# Designing a nanobody against a Bacteroidota glycosyltransferase 2-like domain-containing protein

Target sequence: MNKPTVSNITTSLIISTYNRSDALELCVKSVLRQSFLPDEIIIADDGSKEDTRKLIHQLAVSSVVPIIHVWHEDLGFRLASIRNRAIAKASKEYIIQIDGDIVLHKDFVKDHIRFAQKGSFVTGSRVLIKEALTKKC

Starting nanobody (VHH): QVQLQESGGGLVQAGGSLRLSCAASGTTFIIVYTGWYRQAPGKERELVAGISRKGPTRYADSVKSRFTISRDNAKNTVYLQMNSLKPEDTAVYYCAAIGIYDDGDDYWGQGTQVTVSS

In silico complex, binder last:
């Protein structure tokens, strides 16, 4: 009999963002405080300016989880394109996508992995999840 | 572009110690995270330990307190000190480096075998 646990599923957490570095910082910090950490964080960046790049670098050099910045030149709203590039970069069994302007509760990742392990099927390797927006200003 | 070379693997008796080395060469300044992974026969590759450029570390629960990851910036080398080794630690150990930008992708070494006999 198999005894799946939360620690047996590897996860990629994709965060979409565009020119909202203050929101992105809070979002990433909430991911880094998760009770069950994702195995990688991928920032799907729809063409943000330099302050966002600098923020992501600062977070990445201090992060216990790899943070990968996927960026393309700002040629208008092309969120689907940058998300597809982030999914192609993702290398783990379970993919979670969130917007970069939400703050996650501490068990968000754990709850998702637990739900997936209860025999639910997800076609493909992708689950799109949006939380109610909670901003901290 | 980054090349990684692992060394330090081998055969050791249970309870013994080994130190693995991951020497990086090339454009090493793009590396922001380095990890040790392992894969035993018939099993999936798993994270053992990771270290970010500024020092924070992470360990798999199965190796916590027995293994220590560290970095020597002067040598561009990341180490894995493996103490109190058990037969279940037997695996090929891989070093991997993660770049911040998508043009650099993940970089992997070729692996080094660690075998722990009872």

The site runs from a target helix carrying R53, H57, A60, V61 and S62, through a hydrophobic loop at V64, V65 and P66, into the strand from I67 to W71. Target L37, D39, E40 and K89 flank it. At the start, the binder's CDR1 and CDR2 cover the helix end and the loop, while CDR3 reaches target R53, H57 and K89.

Numbering is sequential along each chain, with no antibody scheme applied, and every substitution is in the binder. All structures and effects on binding here come from a computational model, and none is measured.

## The helix end and the contact with target K89

V32T improves predicted binding over the starting nanobody. Threonine rests against target A60 and V61 as valine does, adding a hydroxyl to a similar shape. The new contact appears elsewhere, a backbone hydrogen bond between binder G104 and target H69, so the benefit may be indirect. This variant becomes the working design, the baseline for comparison until something beats it.

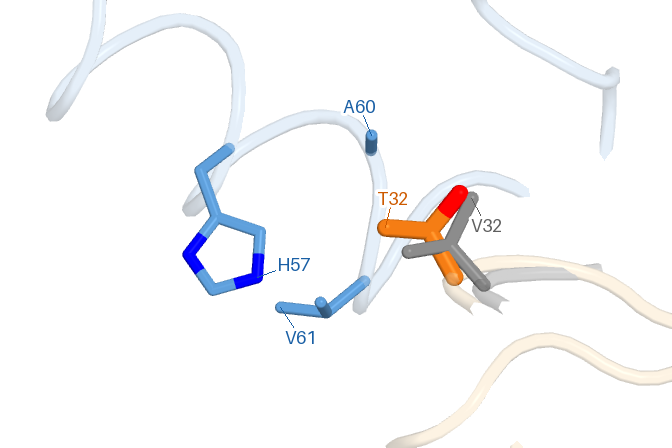
V32T beside target H57, A60 and V61, with the old side chain gray, the new one orange and target residues blue. Each close-up shows one of several predicted models, with close polar atoms joined by dashes; only those that persist from model to model count as bonds in the text.

T32V+Y33L+G104R+D105T scores far below the working design and is dropped. The model cannot place this binder reliably. The substitutions remove the binder Y33 ring from target V65 and P66, take away the charge that pairs with target K89, and put a long side chain where glycine meets target H69. Any of these could contribute.

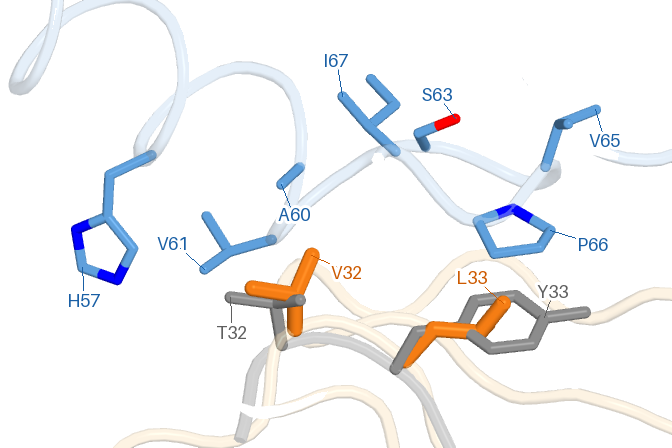
Y33L and T32V laid onto the earlier pose, near target A60, V61, V65 and P66.

R53Q+D105N is predicted to stabilize the complex and becomes the working design. Binder Q53 loses arginine's hydrogen bond to target H57 but keeps the backbone bond and packing with V61. Binder N105 replaces the salt bridge to target K89 with a hydrogen bond, and binder R58 gains contact with target V65. Neither original charge seems necessary, though the gain cannot be assigned to one substitution.

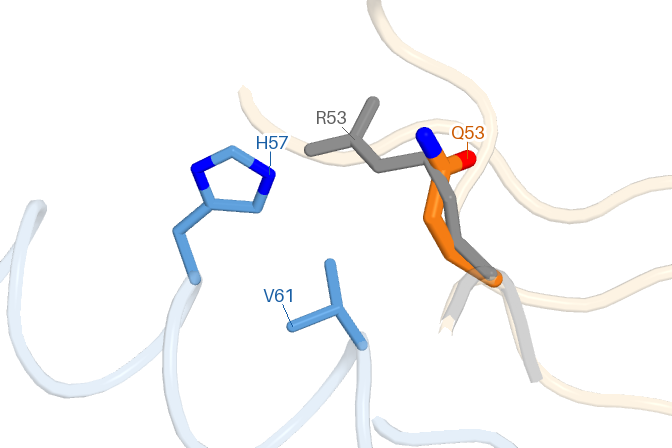
R53Q next to target H57 and V61.

## CDR2 beside target D39 and the hydrophobic loop

With T57V+R58F+Y101W+D103A, predicted binding is sharply reduced, and no dependable pose emerges. In the working design, binder R58 forms a salt bridge with target D39 and binder D103 with target R85, which phenylalanine and alanine cannot do. The variant also alters binder T57, at the edge of target V64, and binder Y101, which lies against target R53 and H57.

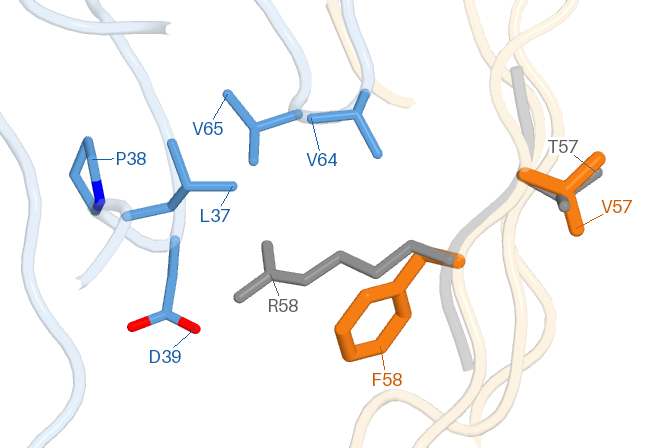
R58F and T57V on the earlier pose, with target L37, D39, V64 and V65.

R58G+D103E also scores far below the working design, with its placement uncertain. Glutamate preserves the charge facing target R85, whereas glycine leaves nothing to reach target D39 or V65 and makes the backbone more flexible. That makes R58G the likelier cause, although it is not tested alone.

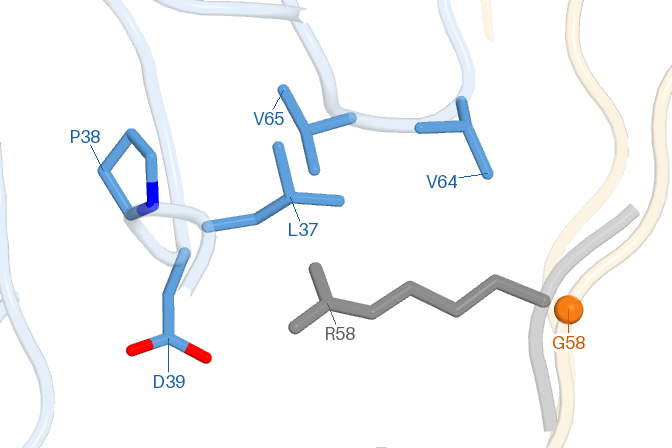
R58G on the earlier pose, near target L37, D39 and V65.

## CDR3 along the strand and its charged flank

I98T+D106R improves predicted binding, and both substitutions are carried forward. Binder D106 has no stable partner, but the longer, positive arginine forms a salt bridge with target E40. Binder T98 settles against target P66, where isoleucine only grazes P66 through I68. Meanwhile, binder Y33 adds contact with target V64, and binder R58 leaves target D39 and V65 for L37. The new charge pair is a plausible source of the gain, but these changes all arrive together.

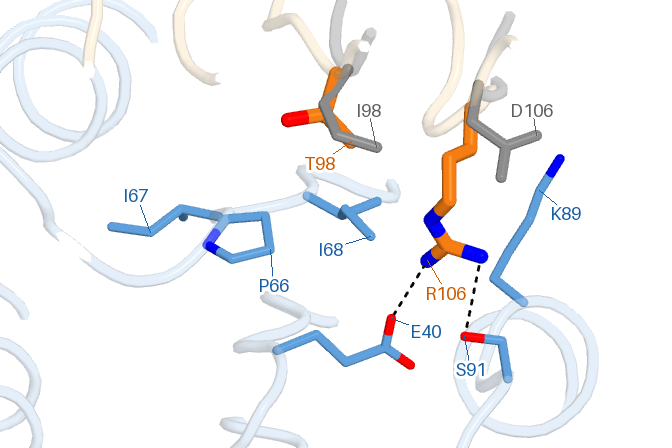
I98T and D106R with target E40, P66, I68 and K89.

Y33R+P56L+N105S+R106W is predicted to destabilize the complex severely, leaving no trustworthy pose. Tryptophan cannot keep the salt bridge to target E40, and binder R33 brings a charge to the nonpolar target V64, V65 and P66. The binder's contacts with target S62 and K89 may suffer from the other substitutions as well.

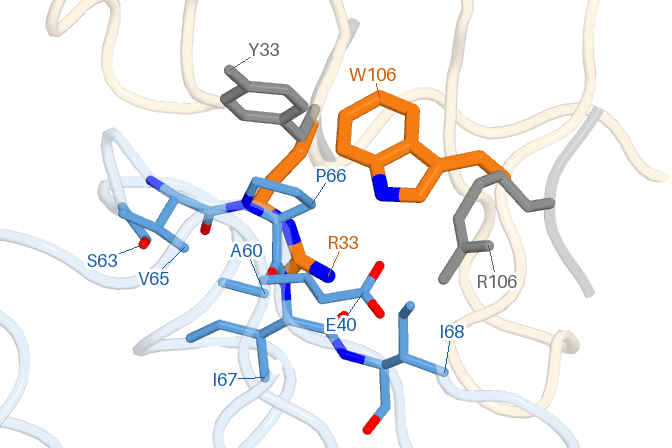
R106W and Y33R on the earlier pose, near target E40, V65 and P66.

I100K+G104N greatly reduces predicted binding, and the model finds no settled arrangement. Binder I100 sits against target I56 and H57, a spot that may suit a long, charged lysine poorly. Binder G104 bonds to target H69 through its backbone, which asparagine could do in principle, so its role here is unclear.

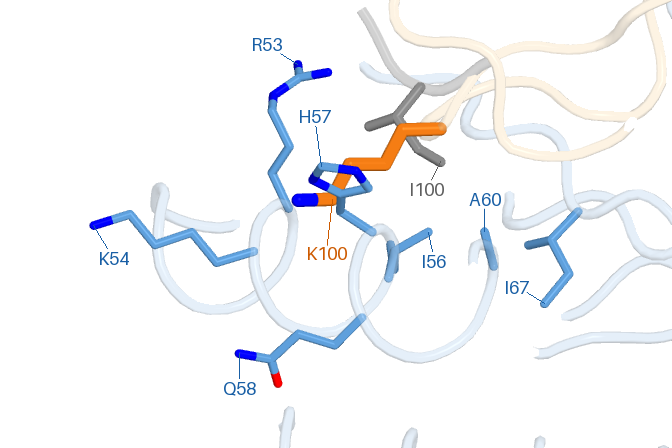
I100K on the earlier pose, among target R53, I56, H57 and A60.

D103L+G104H leaves predicted binding essentially unchanged and is not adopted. Binder L103 loses the salt bridge to target R85 but keeps its backbone bond to K89, and binder H104 loses the bond to target H69. Binder N105 gains contact with target I68, while binder I100 leaves target I56. Apparently the lost contacts are dispensable or compensated.

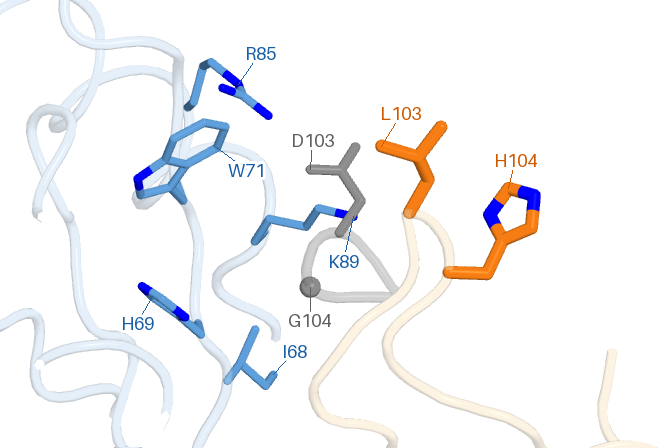
D103L and G104H with target I68, H69, R85 and K89.

## CDR2 and CDR3 around the helix

S52D+I100K+Y101N+D103E scores far below the working design and cannot be positioned with confidence. Binder S52 hydrogen-bonds to the backbone of target V61 and touches S62, and aspartate would be a poor replacement if that bond needs a donor. The variant also changes the binder side chains lying against target R53, I56 and H57, so the cause may be shared.

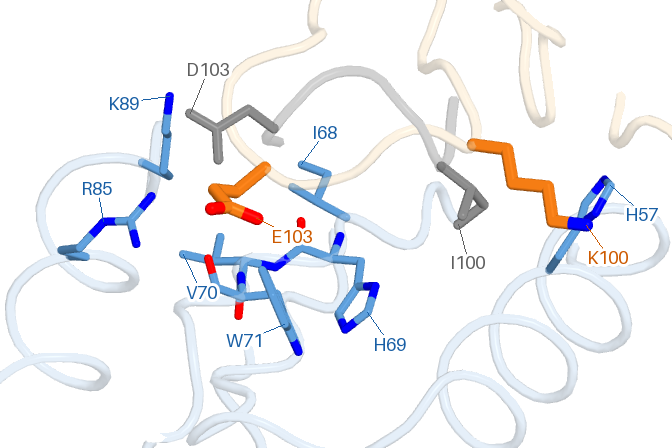
I100K and D103E on the earlier pose, with target H57, H69, R85 and K89.

For Y33V+S52D+R58Y+N105I, predicted binding is again heavily reduced, without a reliable pose. Besides repeating S52D, it shrinks the side chain covering the target's hydrophobic loop, replaces the arginine beside target L37, and removes the amide that bonds to target K89.

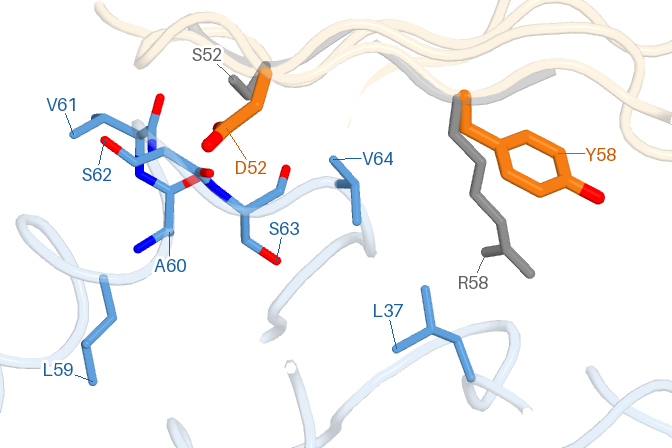
R58Y and S52D on the earlier pose, near target L37, V61, S62 and V64.

Q53K+D103E scores about level with the working design, which stays in place. Binder K53 keeps the backbone bond and packing with target V61, and binder E103 keeps the contacts with target R85 and K89. This tolerance suggests that D103E is not the main problem in the earlier variants containing it.

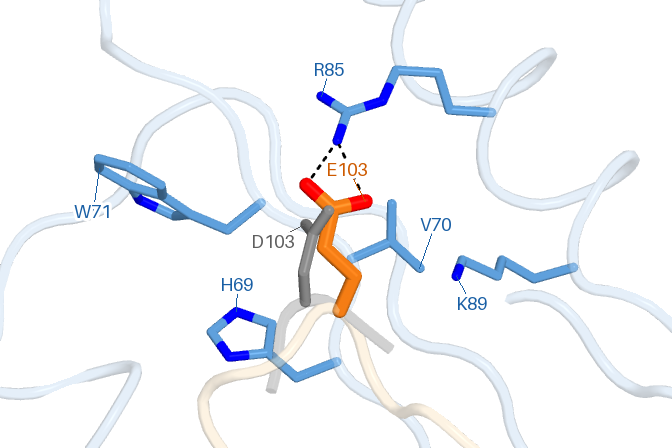
D103E with target H69, W71, R85 and K89.

S52E+T57L is predicted to destabilize the complex strongly, and its pose is unresolved. Glutamate brings length and charge to the place where a small serine meets the backbone of target V61. Leucine replaces a threonine that only brushes target V64, but a light contact does not rule that substitution out.

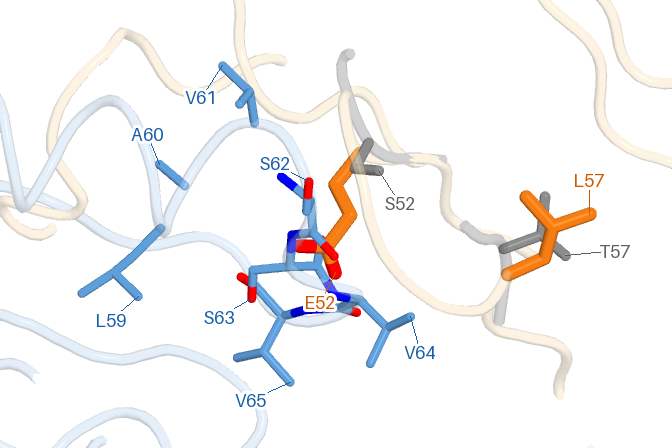
S52E and T57L on the earlier pose, beside target V61, S62 and V64.

G99Y+I100K reduces predicted binding by a wide margin. The binder shifts, and neither new residue holds a steady contact, whereas binder G99 skims target I67 and binder I100 meets target I56 and H57. Binder T98, Y101 and D103 also lose target P66, R53 and R85, respectively. Added bulk, added charge or both may displace CDR3.

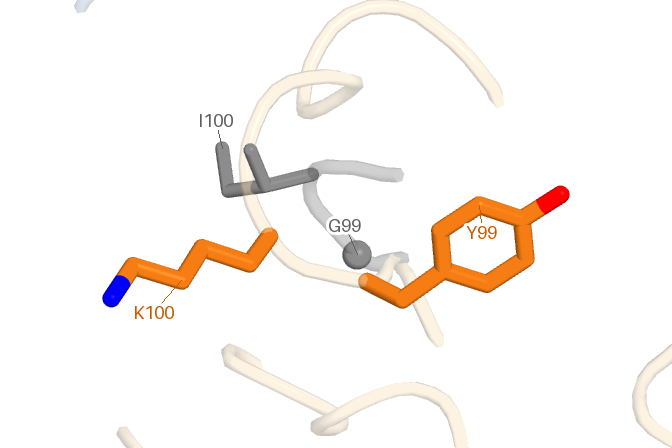
I100K and G99Y, with the old binder laid onto the new pose and no target residue near enough to draw.

## CDR1 and CDR2 where the helix meets the loop

T32G+Y33D+Y101M+R106I scores far below the working design, with no convincing placement. Glycine strips away the side chain resting on target A60 and V61, and aspartate puts a charge against the hydrophobic loop. The ring beside target R53 and the charge pairing with target E40 are also gone, so no single loss can be blamed.

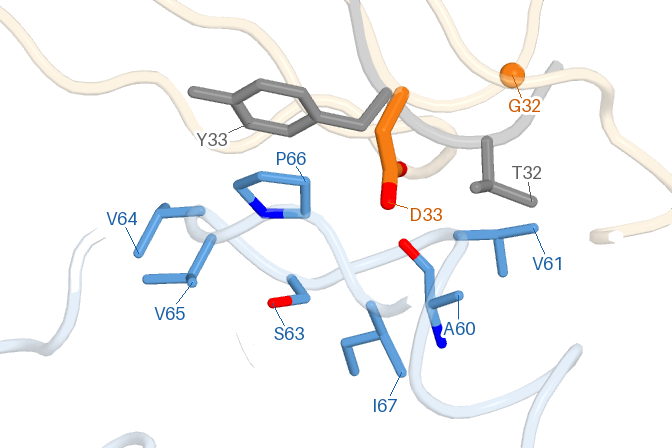
Y33D and T32G on the earlier pose, with target A60, V61, V64, V65 and P66.

T57Y alone sharply reduces predicted binding and leaves the pose in doubt. The faint contact between binder T57 and target V64 does not explain so large an effect. Since the variants with valine or leucine here also fare badly, threonine may help shape CDR2.

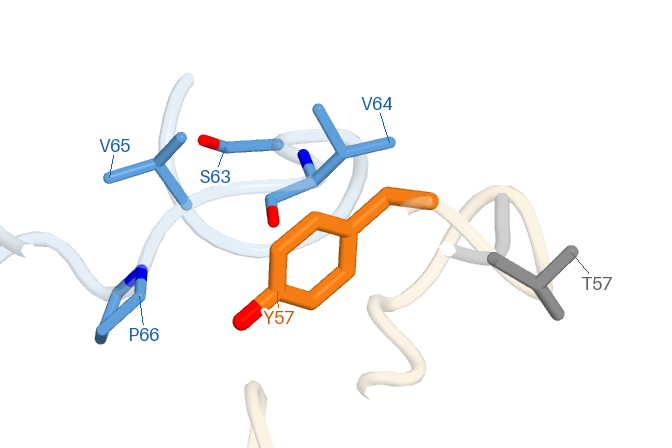
T57Y on the earlier pose, near target S63, V64, V65 and P66.

Y33F+S52Y+K54R+R106N is predicted to destabilize the complex greatly, and the model again cannot seat the binder. Y33F keeps a ring for the hydrophobic loop, and K54R could keep the backbone bond to target V61. The stronger suspects are a bulky tyrosine replacing binder S52 and the lost salt bridge to target E40.

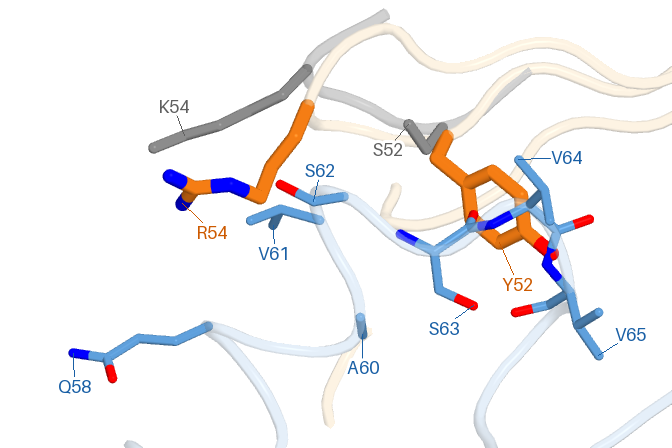
S52Y and K54R on the earlier pose, near target A60, V61 and S62.

T28I+T32P+P56A+I100V scores above the working design and replaces it. Binder P32 retains target A60 and V61, and binder A56 touches target V64 where proline touches S62. Binder position 28 has no steady contact before or after, and binder V100 gives up isoleucine's contacts with target I56 and H57.

CDR3 changes partners as well. Binder D102 now lies against target H69 and W71 and forms a backbone hydrogen bond with W71, while binder T98, Y101 and D103 lose target P66, R53 and R85. Closer pairing with the strand may outweigh those losses, but which substitution brings it about is unknown.

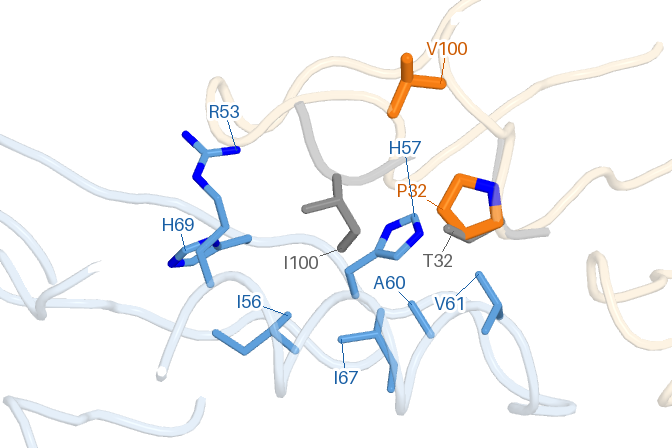
T32P and I100V with target I56, H57, A60, V61 and H69.

## The whole interface

That last variant is the best design overall and scores far above the start. It carries T28I+V32P+R53Q+P56A+I98T+I100V+D105N+D106R, and its interface is predicted with confidence.

Final nanobody: QVQLQESGGGLVQAGGSLRLSCAASGTIFIIPYTGWYRQAPGKERELVAGISQKGATRYADSVKSRFTISRDNAKNTVYLQMNSLKPEDTAVYYCAATGVYDDGNRYWGQGTQVTVSS

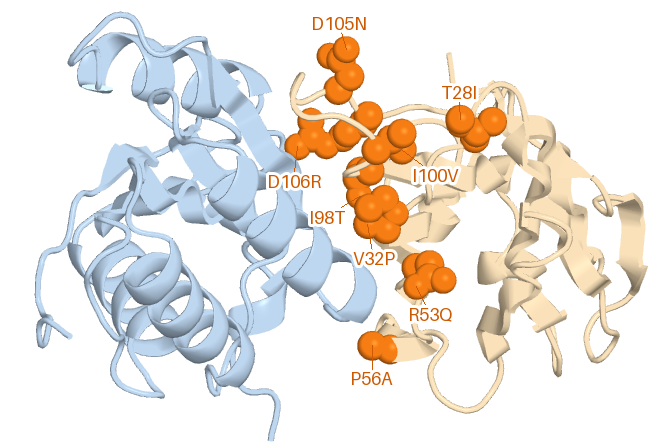
The final complex, with the target pale blue, the binder pale orange and side chains that differ from the start as orange spheres.

At the helix end, the predictions favor a compact residue, threonine or proline, at binder position 32 against target A60 and V61, with binder I30 against target H57. Binder S52, Q53 and K54 all hydrogen-bond to the backbone of target V61. Position 52 appears to need a small polar side chain, while 53 bonds through its own backbone and accepts glutamine or lysine. Binder Y33 and A56 give the hydrophobic loop an aromatic and a small nonpolar partner, and the long binder R58 reaches target L37 and the P38 backbone.

In CDR3, the predictions favor backbone pairing of binder D102 and G104 with target W71 and H69, with D102 also forming a salt bridge to target R53. A neutral amide at binder 105 suits target K89. Arginine at binder 106 pairs with target E40 and hydrogen-bonds to target S91 and the K89 backbone. Binder position 103 is comparatively permissive.

The clearest thing to avoid is T57Y, the only damaging substitution tested alone. The predictions also disfavor variants with lysine at binder 100, acidic or bulky residues at 52, or replacements for Y33, R58 or R106, although that evidence comes entirely from combined substitutions.